The binder covered a surface of short helices and neighbouring loops on the bacillithiol system protein YtxJ from Lactobacillales. It was an 89-residue minibinder that met this surface with its second and third helices. All structures and binding effects described here were computed, and would need testing by experiment.

Target sequence: MIEKITSSIELEELLQDKKDICLITSSNQCSISSLKLSKSVADAKNHSLALYQADVFQVPKLLSLYHLKPTETTILFFENGKLVSKQEL

Starting binder: MEEKEEHKKKVLEYIEEARKKEEVDIMKLLEVYSMLLYKYATEKQKIEGFEKLDKGMIKYRKAEKISPEARKKVANEILDNMEKKAKEV

Folding the sequences together gives this model.
């Protein structure tokens, strides 16, 4: 249901195809609020967004590219291949 | 400043262990290195470090498809770059 991105190339390809996606970024250093995460996943499904997840230590370019904190789960929303929203949980 | 120096030592130790062993927990090394950059590096160092690491991992995935010797050569390049950057932090 939620597909895993394991390289920056995979994300780049999705964005070049101008996909509407929801990317959940996290790591083993995160404290995750399961309630907030469940709400965000449900919202993405209700808007027919394709759901992806990535470990920021496996795809470290995400940390600098989107200024992420590896200690927080962050959800990135892309429309037409462009970042439109960043929600830190 | 002992927390940063302890973290640097830990990263350098993992790098040395990775050089000595044929199999290494690459994810753990990625974690401790990325956390060093996140916690203690300047913004410029973080951008450079994560970008170079991402490029290295792309080369590594290509080298895996070629030969064990190509993979090891690229792995050593990644380790050398990580060591250099970690010492600068």
């Amino acid at each position: 249901m939620i597909e895993k991105i394991t390289s920056s190339i995979e994300l780049e390809e999705l964005l070049q195809d101008k996909k509407d996606i929801c990317l959940i970024t996290s790591s083993n250093q995160c404290s995750i609020s399961s309630l907030k995460l469940s709400k965000s996943v449900a919202d993405a499904k209700n808007h027919s967004l394709a759901l992806y997840q990535a470990d920021v230590f496996q795809v470290p370019k995400l940390l600098s590219l989107y200024h992420l904190k590896p200690t927080e789960t962050t959800i990135l929303f892309f429309e037409n291949g462009k970042l439109v929203s960043k929600q830190e949980l | 400043m002992e927390e940063k120096e302890e973290h640097k030592k830990k990263v350098l130790e993992y790098i040395e262990e990775a050089r000595k062993k044929e199999e290494v927990d690459i994810m753990k090394l990625l974690e401790v290195y990325s956390m060093l950059l996140y916690k203690y590096a300047t913004e410029k160092q973080k951008i450079e470090g994560f970008e170079k690491l991402d490029k290295g991992m792309i080369k590594y995935r290509k080298a895996e498809k070629i030969s064990p010797e190509a993979r090891k050569k690229v792995a050593n390049e990644i380790l050398d770059n990580m060591e250099k950057k970690a010492k600068e932090v």

Each variant made one replacement in the template, meaning the best-ranked binder up to that point.

## Variant 1: Glu51 to Asp

Replacing Glu51 with Asp in the binder's third helix ranked higher, and this variant became the template. The glutamate had only grazed target Lys61, whereas the aspartate formed a salt bridge with it and a hydrogen bond to target Ser64. Binder Asp54 also gained contact with target Pro60 and a hydrogen bond to the Lys61 backbone. Removing a methylene probably put the same negative charge in a more useful place.

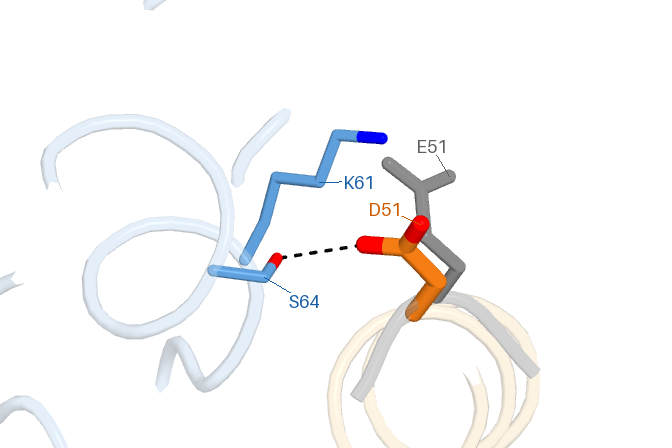
Glu51 to Asp, with the old side chain in gray, the new one in orange, and target Lys61 and Ser64 in blue. Only one of the repeated predictions is pictured each time, with dashes for its possible hydrogen bonds; some don't hold up in repeat predictions, and the text doesn't count them.

## Variant 2: Phe50 to Thr

Phe50 to Thr, next door, ranked lower and was dropped. The phenyl ring had lain across target Pro60, Leu63 and Ser64. Threonine still touched Pro60 and hydrogen-bonded to Ser64, but no longer reached Leu63, and the new hydrogen bonds from binder Asp51 and Asp54 disappeared. A small polar group was apparently a poor substitute for a broad aromatic face.

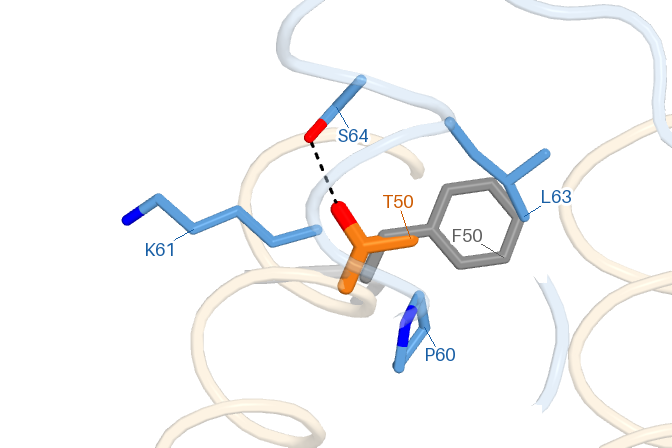
Phe50 to Thr beside target Pro60, Lys61, Leu63 and Ser64.

## Variant 3: Ile58 to Thr

With Ile58 to Thr, further along the third helix, the ranking hardly moved and the template stayed. Both beta-branched side chains rested against target Ile9. Binder Asp51 lost its bond to target Ser64, and Asp54 its recently gained contacts, suggesting that these mattered little on their own.

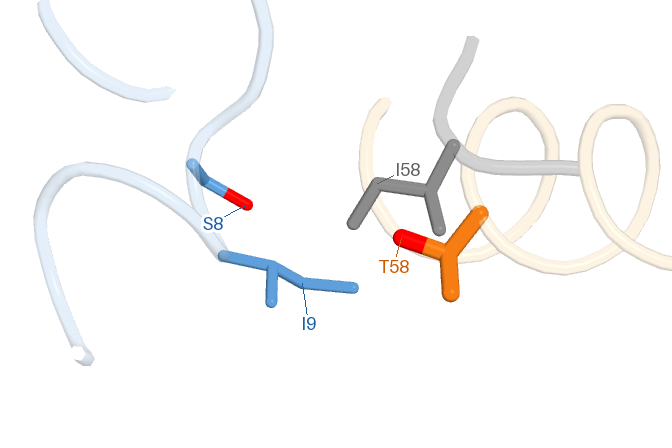
Ile58 to Thr with target Ser8 and Ile9.

## Variant 4: Leu30 to Trp

In the second helix, Leu30 to Trp was predicted to impair binding and was set aside. Leucine had sat against target Phe57, but the much larger indole only brushed it, perhaps because it could not fit the available space. A new hydrogen bond from binder Arg61 to the backbone of target Gln58 did not compensate.

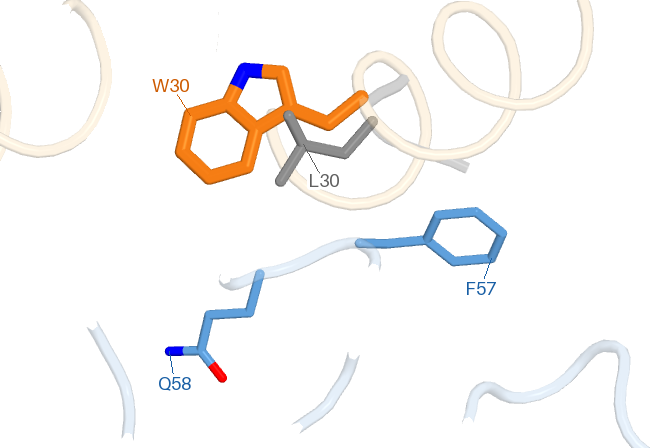
Leu30 to Trp near target Phe57 and Gln58.

## Variant 5: Met35 to Arg

Met35 to Arg ranked far worse and was discarded. From the second helix, methionine had nestled among target Gln29, Phe57 and Pro70. The arginine variant could not be placed reliably on the target, so there were no new contacts to interpret. A plausible cause was the cost of burying a charge in a largely nonpolar site.

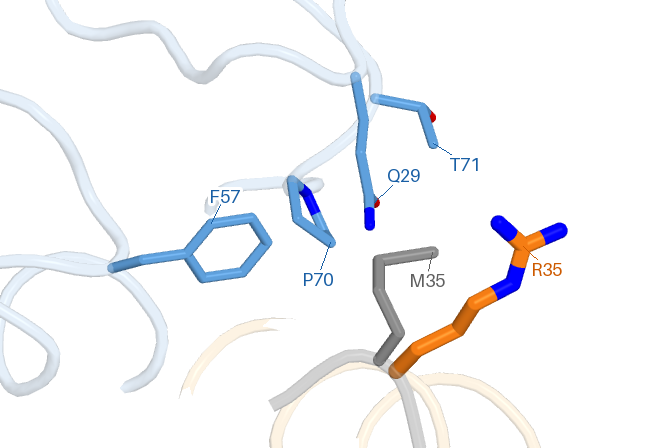
Met35 to Arg with target Gln29, Phe57, Pro70 and Thr71.

## Variant 6: Met35 to Leu

Met35 to Leu ranked worse, so methionine remained. Leucine touched the same target residues, and the losses at binder Asp51 and Asp54 matched those tolerated in variant 3. The contacts therefore did not explain the drop, although a branched side chain may have fitted less well than flexible methionine.

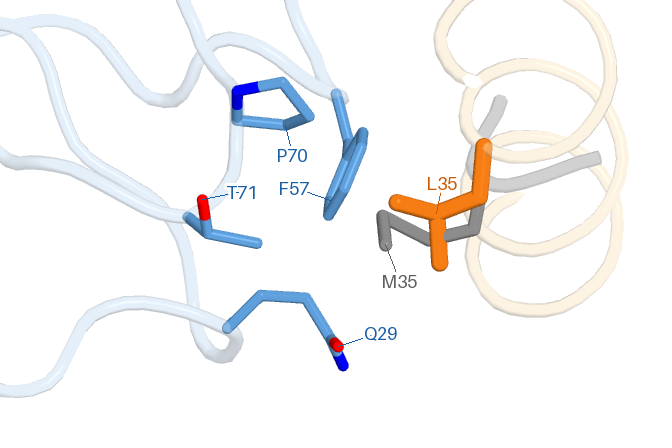
Met35 to Leu among target Gln29, Phe57, Pro70 and Thr71.

## Variant 7: Phe50 to Tyr

Phe50 to Tyr was predicted to improve binding and joined Asp51 in the template. The ring still covered target Pro60, Leu63 and Ser64. Elsewhere, binder Met57 came against target Gln58 and Pro60, and binder Arg61 gained a hydrogen bond to target Thr6. The added hydroxyl had no evident bonding partner on the target, so any benefit may have come from a subtle reseating of the helix.

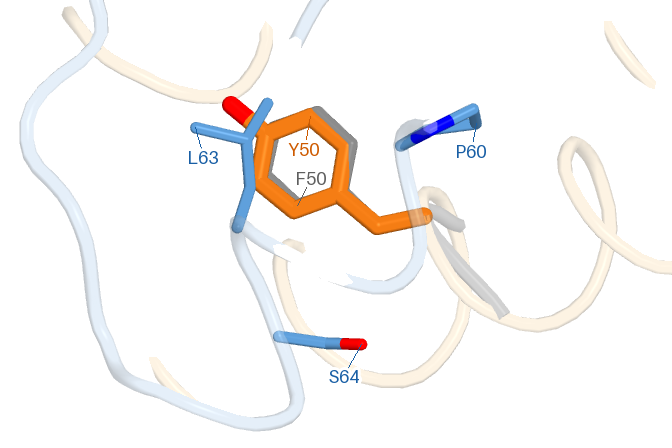
Phe50 to Tyr beside target Pro60, Leu63 and Ser64.

## Variant 8: Arg61 to Gln

Arg61 to Gln in the third helix ranked about level with the template and was not adopted. Arginine had hydrogen-bonded to target Thr6, leaned on Ser7 and formed a salt bridge with Glu10. Glutamine only skimmed Thr6 and Ser7, and binder Met57 lost its new contacts. Polar interactions compete with water, which may explain why the arginine's were worth so little.

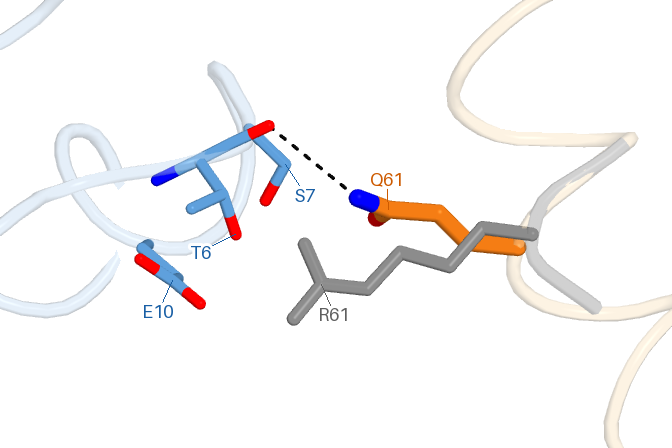
Arg61 to Gln with target Thr6, Ser7 and Glu10.

## Variant 9: Arg61 to Glu

Reversing the charge with Arg61 to Glu left the ranking essentially unchanged, and the template kept arginine. Like glutamine, glutamate scarcely reached target Thr6 and Ser7, and the binder's Met57 contacts again lapsed. Tolerance of positive, neutral and negative side chains argued that the salt bridge to target Glu10 was dispensable.

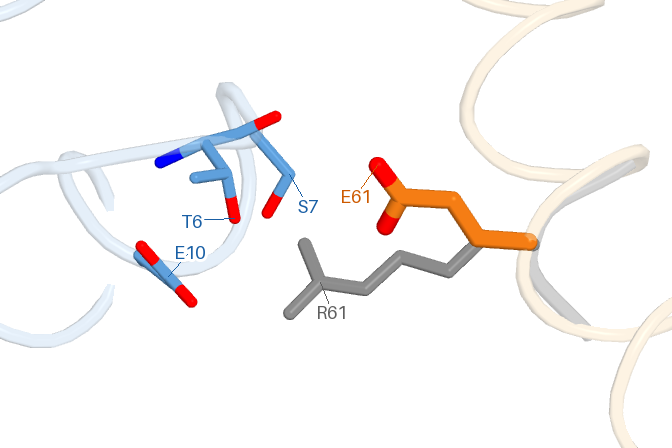
Arg61 to Glu near target Thr6, Ser7 and Glu10.

## Variant 10: Leu53 to Tyr

The Leu53 to Tyr variant ranked far lower and went no further. Either residue contacted target Pro60, but with tyrosine other contacts along the third helix gave way: binder Glu43 with target His67, binder Tyr50 with target Ser64, and binder Asp54 with Pro60. The pattern suggested that the bulkier ring wedged the helix away from the surface.

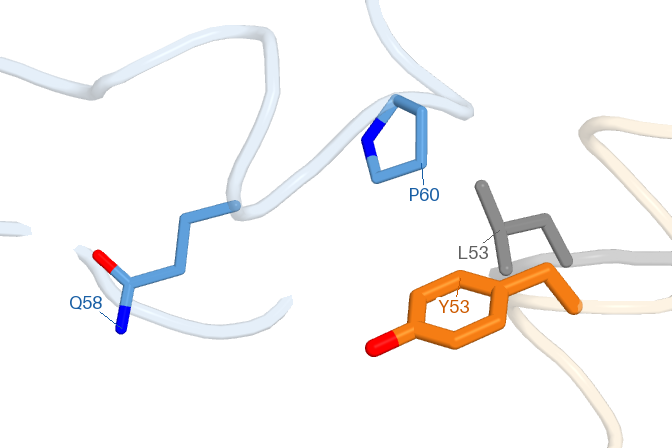
Leu53 to Tyr beside target Gln58 and Pro60.

## Variant 11: Glu43 to Ser

Glu43 to Ser, early in the third helix, made no appreciable difference to the ranking and was not retained. Glutamate had hydrogen-bonded to target His67, while the shorter serine found no lasting partner, and binder Met57 slipped off the target. The His67 bond thus seemed to contribute little.

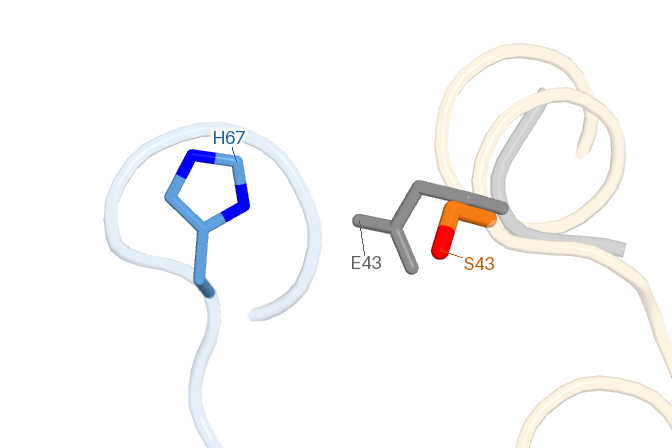
Glu43 to Ser with target His67.

## Variant 12: Ile58 to Val

Ile58 to Val ranked on a par with the template, which stayed as it was. Valine, one carbon smaller, preserved the contact with target Ile9. Taken with the threonine result, this implied that a modest beta-branched side chain was enough here.

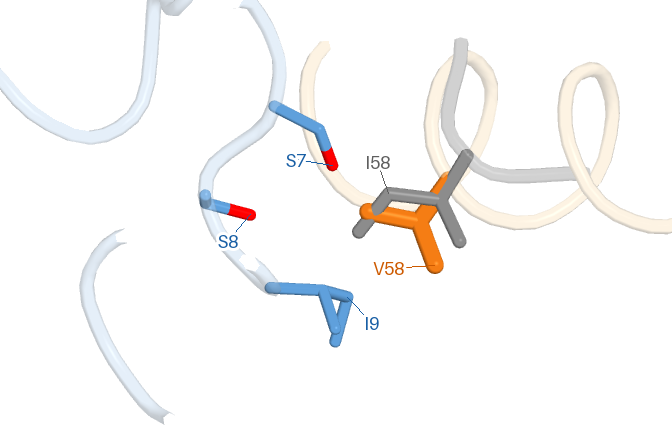
Ile58 to Val near target Ser7, Ser8 and Ile9.

## Variant 13: Glu31 to Asp

Shortening Glu31 to Asp in the second helix gave a similar rank, and glutamate was kept. Aspartate held the hydrogen bond to target Asn28 and the contact with Phe57, but lost the bond to Gln29. That loss appeared to cost little, as did the loss of binder Met57's contacts and binder Arg61's bond to target Thr6.

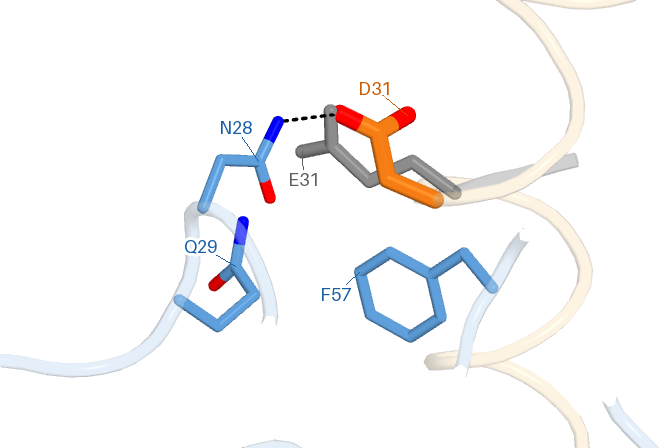
Glu31 to Asp with target Asn28, Gln29 and Phe57.

## Variant 14: Tyr38 to Val

Tyr38 to Val ranked far worse and was rejected. Tyrosine had extended from the second helix over target Lys69 and Pro70, whereas valine reached only Pro70. Binder Met35, Met57 and Arg61 also lost contacts with target Gln29, Gln58 and Thr6, respectively. Valine was probably too short to cover this loop.

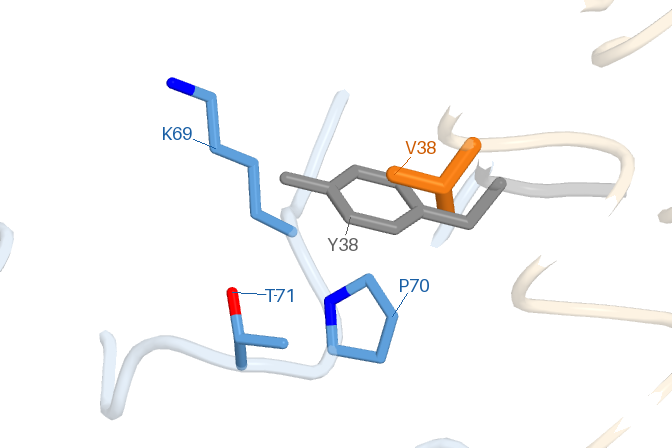
Tyr38 to Val beside target Lys69, Pro70 and Thr71.

## Variant 15: Leu30 to Ser

Leu30 to Ser ranked better and was carried into the template. Serine kept leucine's contact with target Phe57 and added a hydrogen bond to that residue's backbone, while binder Met27 also settled against Phe57. A small hydroxyl-bearing side chain presumably allowed a close approach and satisfied a main-chain polar group, a combination that neither leucine nor tryptophan had offered.

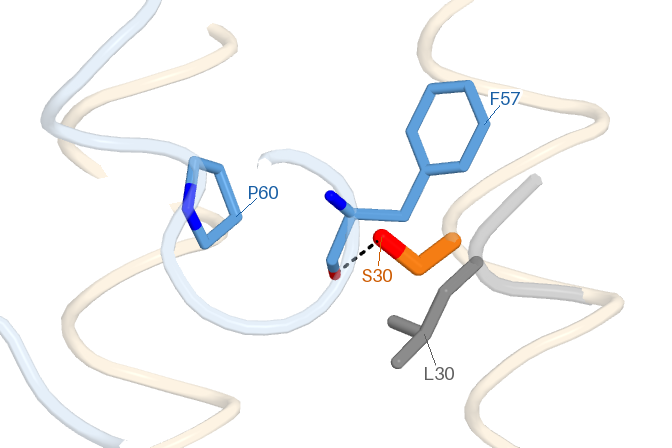
Leu30 to Ser with target Phe57 and Pro60.

## Variant 16: Tyr38 to Met

Tyr38 to Met ranked about the same as the new template, so tyrosine stayed. Methionine gave up target Lys69, retained Pro70 and picked up Thr71, which binder Met35 now touched too. A long, flexible side chain could apparently stand in for the ring by covering a different part of the loop.

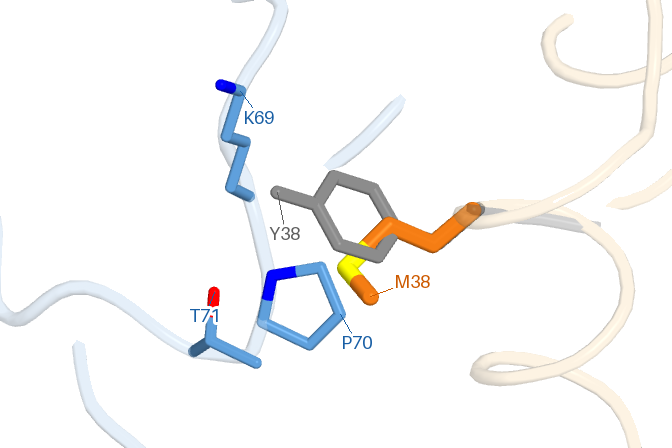
Tyr38 to Met near target Lys69, Pro70 and Thr71.

## Variant 17: Tyr38 to Val with Ser30

On the template containing Ser30, Tyr38 to Val ranked lower and was not kept. Valine again touched only target Pro70, losing Lys69 without gaining Thr71 as methionine had. This supported the idea that reach mattered more than aromaticity here.

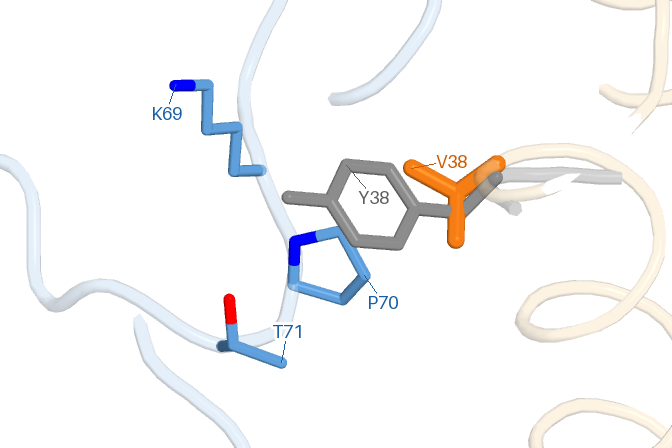
Tyr38 to Val with target Lys69, Pro70 and Thr71.

## The final design and the target's preferences

The best design overall was variant 15, which combined Leu30 to Ser, Phe50 to Tyr and Glu51 to Asp. It ranked far higher than the start, and its interface was predicted with confidence.

Final binder: MEEKEEHKKKVLEYIEEARKKEEVDIMKLSEVYSMLLYKYATEKQKIEGYDKLDKGMIKYRKAEKISPEARKKVANEILDNMEKKAKEV

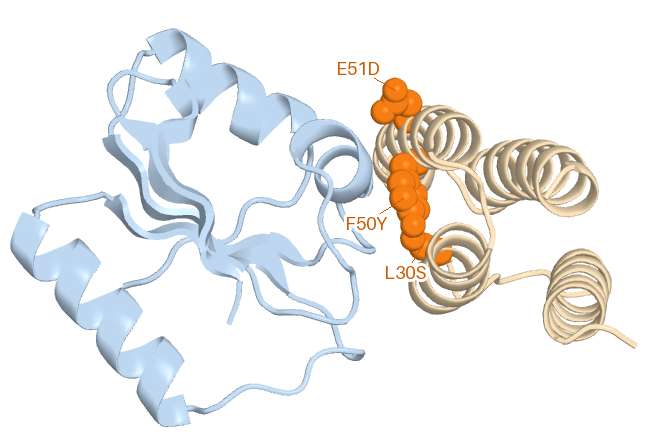
The final complex, with the target in pale blue, the binder in pale orange, and the side chains that differ from the start as orange spheres.

The predictions favored a close fit around target Phe57, Pro60 and Pro70. On the binder's second helix, that meant a small hydrogen-bonding serine at position 30 for the Phe57 backbone, a flexible methionine at 35 against Phe57 and Pro70, and a long side chain at 38, tyrosine or methionine, across the Pro70 loop. On the third helix, they favored an aromatic ring at 50, preferably tyrosine, and leucine at 53 against Pro60, with a short acidic aspartate at 51 facing target Lys61 and Ser64.

Binder positions 31, 43, 58 and 61 tolerated the replacements tried, even when a hydrogen bond or salt bridge was lost. The choices to avoid, all predicted to impair binding, were bulky rings at 30 or 53, arginine or leucine at 35, and short branched side chains at 38 or 50.